The target is restriction endonuclease subunit S from Bacteroidales, or possibly one domain of it: MPINQNLEAMAKQLYDYWFVQFDFPNEEGKPYKSSGGEMVWNEKLKRKIPNEWDNCKLKDFINLFDSKRIPLSSKDREERKGNYPYYGATGIMDYVNEYIFDGDYILLAEDGSTSDSKGFPIVQYIWGKNWVNNHAHIILPKNEQYLMFTYQMLRSIPAKQIETGSIQKKISQENLCEYNMVLPNSILIEKYESIISPLWEKRKLCIEEINALIKQRDELLPLLMNGQASVNSDLSTLFNPLCC

The starting binder is a 125-residue nanobody: DVQLVESGGGLVNPGGSLRLSCAASGRTPSPLPMGWFRQAPGKEREFVVAISHSGRTKDAVSLEGRFTISRDNAKNTVYLQINSLRPEDTAVYYCASLRSFRYGRGDNEELVEYWGQGTLVTVSS

Computed backbone of the complex, before any changes:
Amino acid sequence: MPINQNLEAMAKQLYDYWFVQFDFPNEEGKPYKSSGGEMVWNEKLKRKIPNEWDNCKLKDFINLFDSKRIPLSSKDREERKGNYPYYGATGIMDYVNEYIFDGDYILLAEDGSTSDSKGFPIVQYIWGKNWVNNHAHIILPKNEQYLMFTYQMLRSIPAKQIETGSIQKKISQENLCEYNMVLPNSILIEKYESIISPLWEKRKLCIEEINALIKQRDELLPLLMNGQASVNSDLSTLFNPLCC
Amino acid sequence: DVQLVESGGGLVNPGGSLRLSCAASGRTPSPLPMGWFRQAPGKEREFVVAISHSGRTKDAVSLEGRFTISRDNAKNTVYLQINSLRPEDTAVYYCASLRSFRYGRGDNEELVEYWGQGTLVTVSS
Repeated sequence: MPINQNLEAMAKQLYDYWFVQFDFPNEEGKPYKSSGGEMVWNEKLKRKIPNEWDNCKLKDFINLFDSKRIPLSSKDREERKGNYPYYGATGIMDYVNEYIFDGDYILLAEDGSTSDSKGFPIVQYIWGKNWVNNHAHIILPKNEQYLMFTYQMLRSIPAKQIETGSIQKKISQENLCEYNMVLPNSILIEKYESIISPLWEKRKLCIEEINALIKQRDELLPLLMNGQASVNSDLSTLFNPLCC
Repeated sequence: DVQLVESGGGLVNPGGSLRLSCAASGRTPSPLPMGWFRQAPGKEREFVVAISHSGRTKDAVSLEGRFTISRDNAKNTVYLQINSLRPEDTAVYYCASLRSFRYGRGDNEELVEYWGQGTLVTVSS
């Protein structure tokens, strides 16, 4: 399994263990709930959560950047072909010569396919220079130090709790913002981030190396077809990713 | 950064009431628990009351329920209502944001992430 897929799976597994199963380390380093940690009823969430935890609406935890979205037709994109990803609801749709976002962001599908096969929202983590259309919500946590927690938390929301419509389902800004989330204490969120953020940065570097190697391969293939490149041994490094 | 600005302090007669406010602002305000602490002249700073983001509260047992905390999340503001004021309530009152809403813990200053500058309440004798 590639290292970048292992790092993503580990981030999800740790999130689920700590924040869904409530087995984060207690003061003695033991699993909180499994070691008899106090669980208290929360009326807003209609379930038991750890004693020091709370609830909040997503609007109190995140910012939306949807006002900056610009859809481009196929004709518009043909007139501005380039190297910056053009994101839609579920992935990259095209590449354009301009960008409107530069940084790390979370995308959540608004319409089209509003849920994955397991019934959870389709969430993307993007970074660098990108264009985003009007079919994905663009999200950051209000505390930008909480980026990895927020990414996983959004992936854990049952899509049917935030969808509207019967035939053409949509996750509206209103339903997203009014969702009541489980709010862990900030000490635990910070601990999660301290473990996962460095690994996630390594994952990003690994993906960038793969993309750079793919680009070098694509530039070298025409030279090999024309007999301009040297022996095959020069190509072996393009197919041996360092992190993946 | 969270910035906390207290207001509403002043001189009050014994038996009176006073309402303190704490406005929270910053580039990335978080849905944090909030609290009030106080420091009387010559004494250590002590816990008064706290409130979770969702509105759960706790107070110091010794204050006999005279101190009530509330919050308005739309305004990012926390309030402290002080009733039946006594001369021993004279202190600098500090707003604080908390990293956790720990129930029953005596050493609550370890949970403080950000402090306000404080506001003086003087109860005349």

The site combines an acidic rim (target Glu52, Asp54, Asp60 and Glu190) with nonpolar patches (target Cys56, Phe61, Leu183 and Ile187). The binder's CDR1 rests against target Phe61 and Leu183, CDR2 hydrogen-bonds around target Asp54, and CDR3 spans target Glu52 and the stretch from Asn185 to Glu190. Numbering is sequential along each chain and follows no antibody scheme. All structures and binding effects here are computed rather than measured, so they may be mistaken.

The first variant puts phenylalanine in place of His53 in CDR2. The histidine lies against target Cys56 and Asp60, hydrogen-bonding to Asp60 through its side chain and to Asp54 through its backbone. Computed binding goes up, and this becomes the current lead. Phenylalanine keeps everything but the bond to Asp60, which suggests that a ring covering this patch matters more than that polar contact.

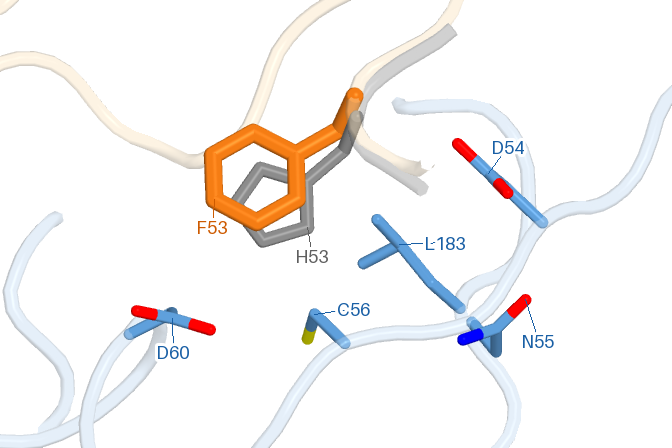
Phenylalanine (orange) in place of His53 (gray), with target Asp54, Asn55, Cys56, Asp60 and Leu183 in blue. These views use one predicted model apiece and draw its polar contacts as dashes; some don't hold up in repeat predictions, and the text doesn't count them.

Next comes asparagine in place of both Ser100 and Leu111 in CDR3. The serine hydrogen-bonds to target Glu52 and touches Asn185, while the leucine grazes target Ile187. Computed binding is about level, so neither swap is kept. Asn100 retains only the Asn185 contact, and Asn111 has no steady partner. Binder Arg99 and Arg102 also lose their salt bridges, and the contacts do not explain why this costs so little.

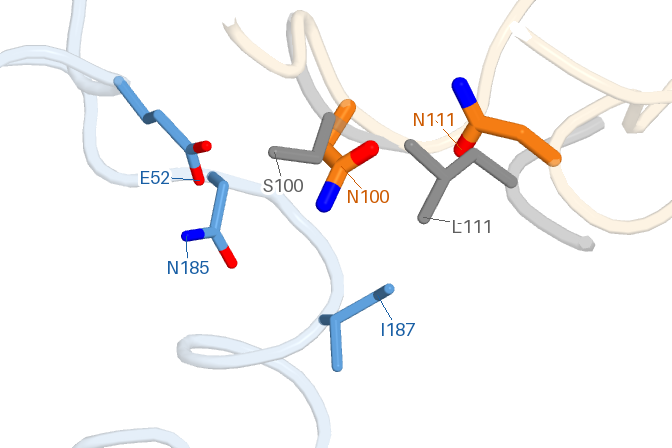
Asparagine in place of Ser100 and Leu111, with target Glu52, Asn185 and Ile187.

Proline in place of Tyr103, which leans on target Asn51, is paired with valine in place of Leu111, at the edge of target Ile187. Computed binding rises, and both swaps carry forward. Pro103 still meets Asn51, and Val111 sits more firmly against Ile187. Closer nonpolar contact or a stiffer CDR3 could be responsible, but neither swap is tested alone.

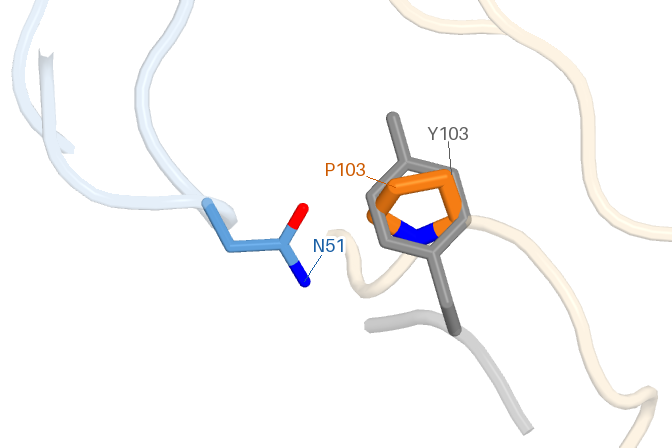
Proline in place of Tyr103, beside target Asn51.

The fourth variant has tyrosine in place of Ser54 and lysine in place of Arg99. The serine hydrogen-bonds to target Asp54 through both backbone and side chain. The arginine, in CDR3, makes a backbone hydrogen bond to target Ser186, lies along Ile187 and forms a salt bridge with Glu190. Computed binding goes down sharply, and no reliable bound arrangement emerges. Tyrosine may be too bulky for the serine's niche, and lysine may not match arginine's reach despite sharing its charge.

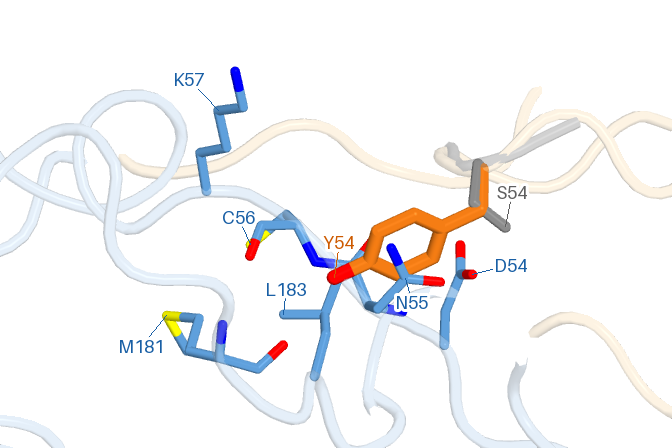
Tyrosine in place of Ser54, overlaid on the earlier design's pose, near target Asp54, Asn55, Cys56 and Lys57.

Aspartate in place of Ser52, another hydrogen-bond partner of target Asp54, comes with phenylalanine in place of Val111, which contacts target Ile187. The result is a large drop in computed binding, with the nanobody's placement left uncertain. Repulsion between the new carboxylate and Asp54 is plausible, as is crowding by the ring at Ile187.

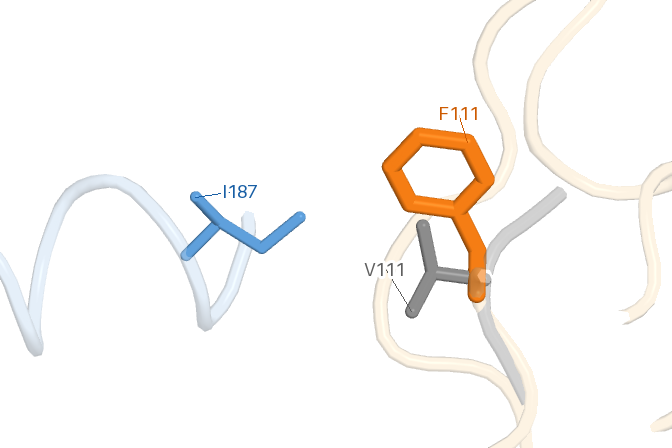
Phenylalanine in place of Val111, overlaid on the earlier design's pose, beside target Ile187.

In CDR1, isoleucine goes in place of Pro31, which nestles among target Cys56, Asp60, Phe61 and Leu183. Computed binding goes down. Isoleucine keeps the other partners but loses Cys56, and binder Val111 slips from target Ile187. Since both side chains are nonpolar, proline's compact shape or its restraint on the loop probably matters.

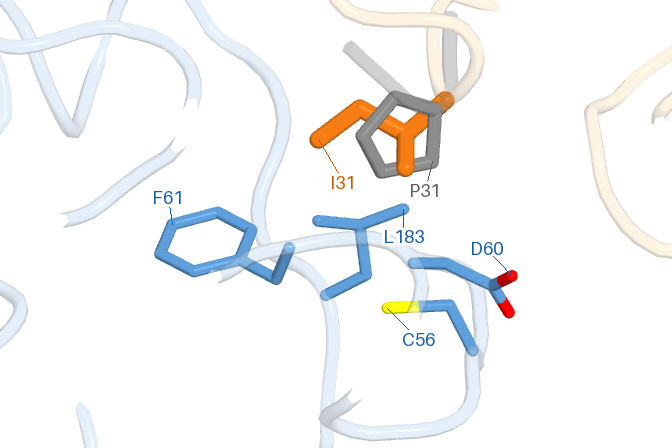
Isoleucine in place of Pro31, among target Cys56, Asp60, Phe61 and Leu183.

The next pair is valine in place of Arg56 and threonine in place of Pro103. The CDR2 arginine hydrogen-bonds to the backbones of target Asn51 and Trp53 and to the side chain of Asn51, a residue the proline also touches. Here computed binding falls. Val56 makes no lasting contact, and Thr103 only brushes Asn51. Both swaps loosen the hold on the same target loop, so either could contribute.

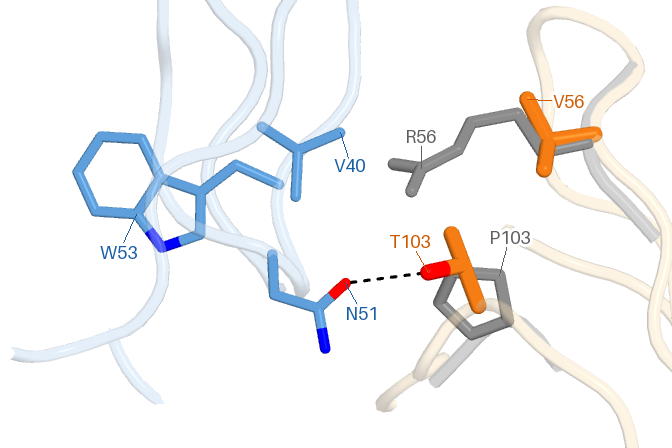
Valine in place of Arg56 and threonine in place of Pro103, with target Val40, Asn51 and Trp53.

Another variant combines tyrosine in place of Ser54, the partner of target Asp54, with valine in place of Ser100, which in the current lead only skims target Ile187. Computed binding drops steeply, and the complex cannot be modelled with confidence. Suspicion falls on the tyrosine, shared with the fourth variant, though it is again not isolated.

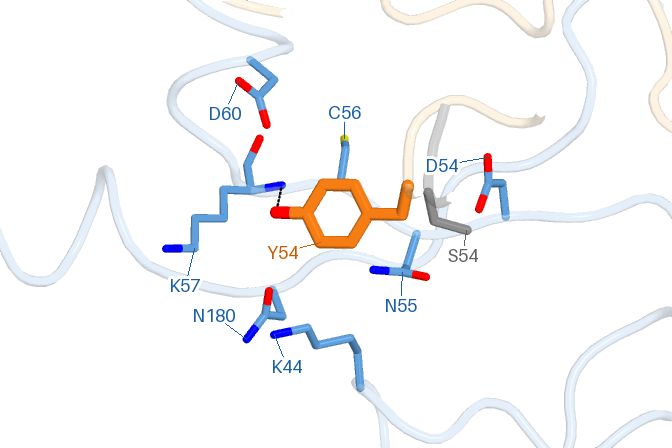
Tyrosine in place of Ser54, with target residues including Asp54, Asn55, Cys56 and Asp60.

Alanine in place of Pro29, a CDR1 residue just reaching target Lys142, accompanies glutamate in place of Arg99, which engages target Ser186, Ile187 and Glu190. This sends computed binding down. Ala29 has no stable contact, Glu99 merely grazes target Asn185, Ser186 and Ile187, and binder Val111 loses its contact with Ile187. Reversing the charge opposite Glu190 is the likeliest cause, although a looser CDR1 may add to it.

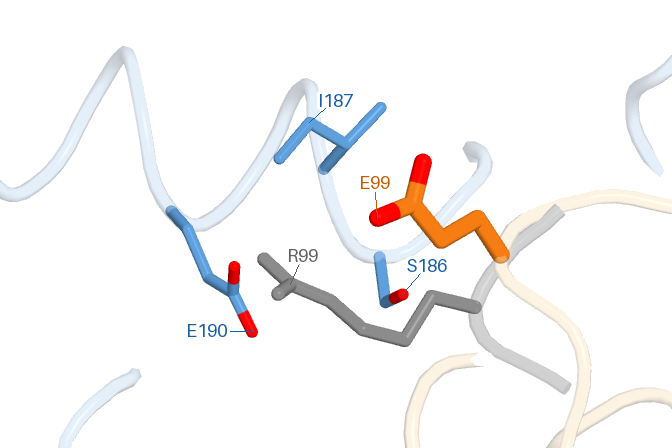
Glutamate in place of Arg99, with target Ser186, Ile187 and Glu190.

Two arginines then change together: tyrosine in place of Arg56, which bonds to target Asn51 and Trp53, and histidine in place of Arg99, which pairs with target Glu190. Computed binding goes far down. His99 hydrogen-bonds to target Ser186 and touches Ile187 but forms no salt bridge, while Tyr56 finds no steady partner. Binder Pro31, Ser52 and Val111 also lose contacts with target Asp60, Asp54 and Ile187, respectively, suggesting a disturbance across all three loops.

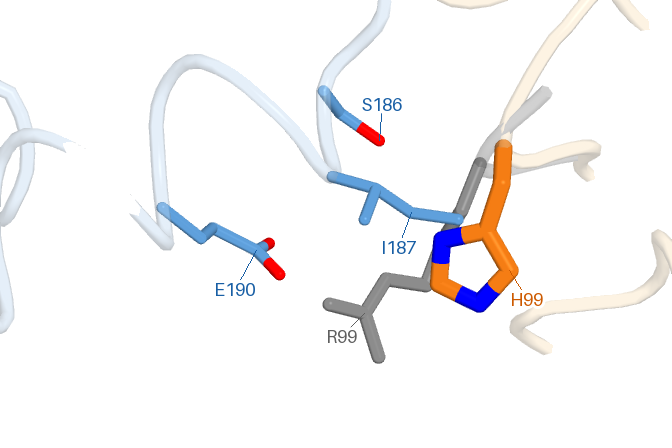
Histidine in place of Arg99, with target Ser186, Ile187 and Glu190.

Tyrosine in place of Ser54 and asparagine in place of Arg99 alter the residues that bond to target Asp54 and Glu190, respectively. Computed binding falls a long way. The nanobody adopts a different pose, with Tyr54 against target Asp104 and Leu147 and hydrogen-bonded to Glu193 and Ser197, and Asn99 faintly touching target Asn143 and Gln145. These new contacts apparently cannot make up for the original ones.

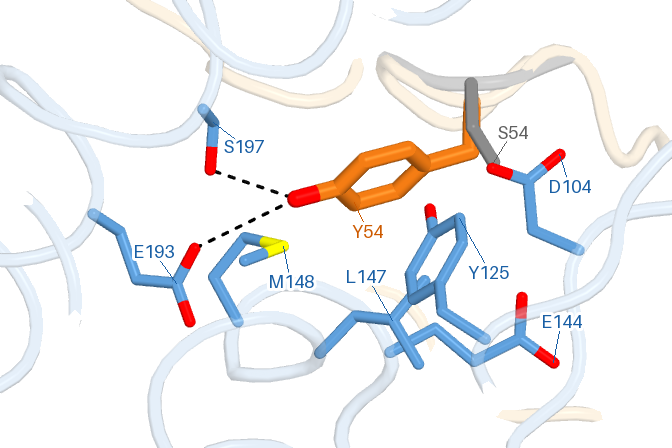
Tyrosine in place of Ser54, with the old binder overlaid on the new pose, near target Asp104, Leu147, Glu193 and Ser197.

Within CDR3, isoleucine in place of Ser100, which lightly touches target Ile187, joins aspartate in place of Glu110, which has no steady target contact. Computed binding goes up, and both swaps enter the current lead. Ile100 fits against target Glu52, Asn185 and Ile187, although binder Val111 gives up its own contact with Ile187. Asp110 remains unengaged, so the fuller nonpolar side chain at 100 is the more likely source of the gain.

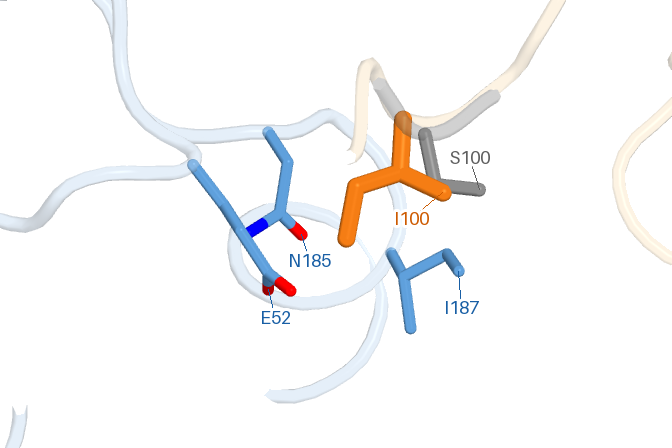
Isoleucine in place of Ser100, with target Glu52, Asn185 and Ile187.

Serine in place of Phe53, which covers target Cys56 and Asp60, is tried with glutamate in place of Ile100, which sits among target Glu52, Asn185 and Ile187. Computed binding declines heavily, and there is no dependable pose to inspect. Removing the ring probably sacrifices packing, while the glutamate would bring a negative charge close to target Glu52.

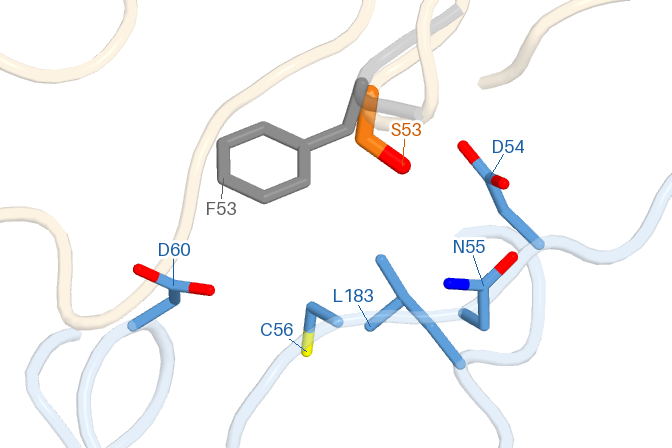
Serine in place of Phe53, overlaid on the earlier design's pose, near target Asp54, Cys56 and Asp60.

Glycine in place of Leu32, a CDR1 residue that brushes target Ser186, is combined with valine in place of Ile100, the contact for target Glu52, Asn185 and Ile187. Computed binding holds roughly steady, and the current lead stays. Val100 keeps all those partners, while Gly32 has no steady contact. Valine thus seems adequate here, which further implicates the tyrosine in the earlier variant pairing Tyr54 with Val100.

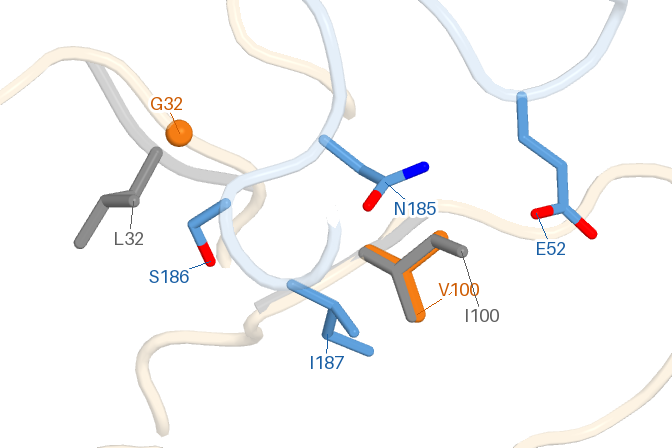
Valine in place of Ile100 and glycine in place of Leu32, with target Glu52, Asn185, Ser186 and Ile187.

The best design is the twelfth variant, which carries Phe53, Ile100, Pro103, Asp110 and Val111. Its computed binding is far above that of the start, and its interface is predicted with confidence.

Its sequence is: DVQLVESGGGLVNPGGSLRLSCAASGRTPSPLPMGWFRQAPGKEREFVVAISFSGRTKDAVSLEGRFTISRDNAKNTVYLQINSLRPEDTAVYYCASLRIFRPGRGDNEDVVEYWGQGTLVTVSS

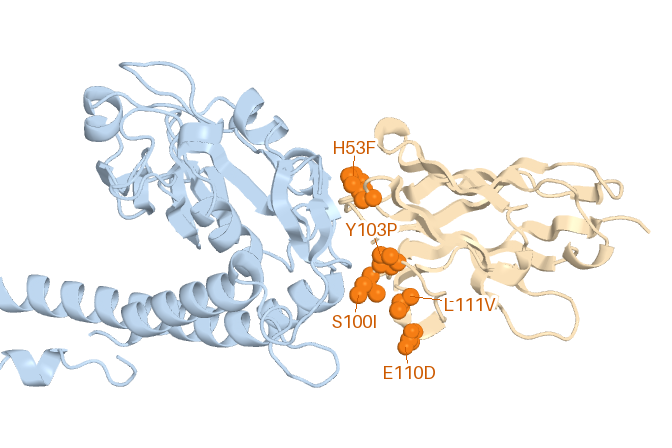
The whole final complex, with the target pale blue, the binder pale orange and the side chains that differ from the start as orange spheres.

On this target, the predictions favor well-fitted nonpolar side chains framed by hydrogen-bond donors and positive charges. On the binder, that means proline at 31 and phenylalanine at 53 around target Cys56 and Asp60, the two preferences supported by single swaps. Paired swaps point to isoleucine or valine at 100 against target Ile187, small serines at 52 and 54 beside target Asp54, and arginines at 56 and 99 to reach the target's Asn51 backbone and Glu190. Binder Pro103 and Val111 are favored as a pair, while Leu32 appears dispensable. Binder Arg102 and Arg105 form salt bridges with target Glu52 and Glu27 in the final model, but neither is varied.

The changes to avoid, all inferred from paired swaps, are tyrosine at binder position 54, loss of the ring at 53, replacement of Arg56 or Arg99, and acidic side chains at 52, 99 or 100, where they would face the target's own carboxylates.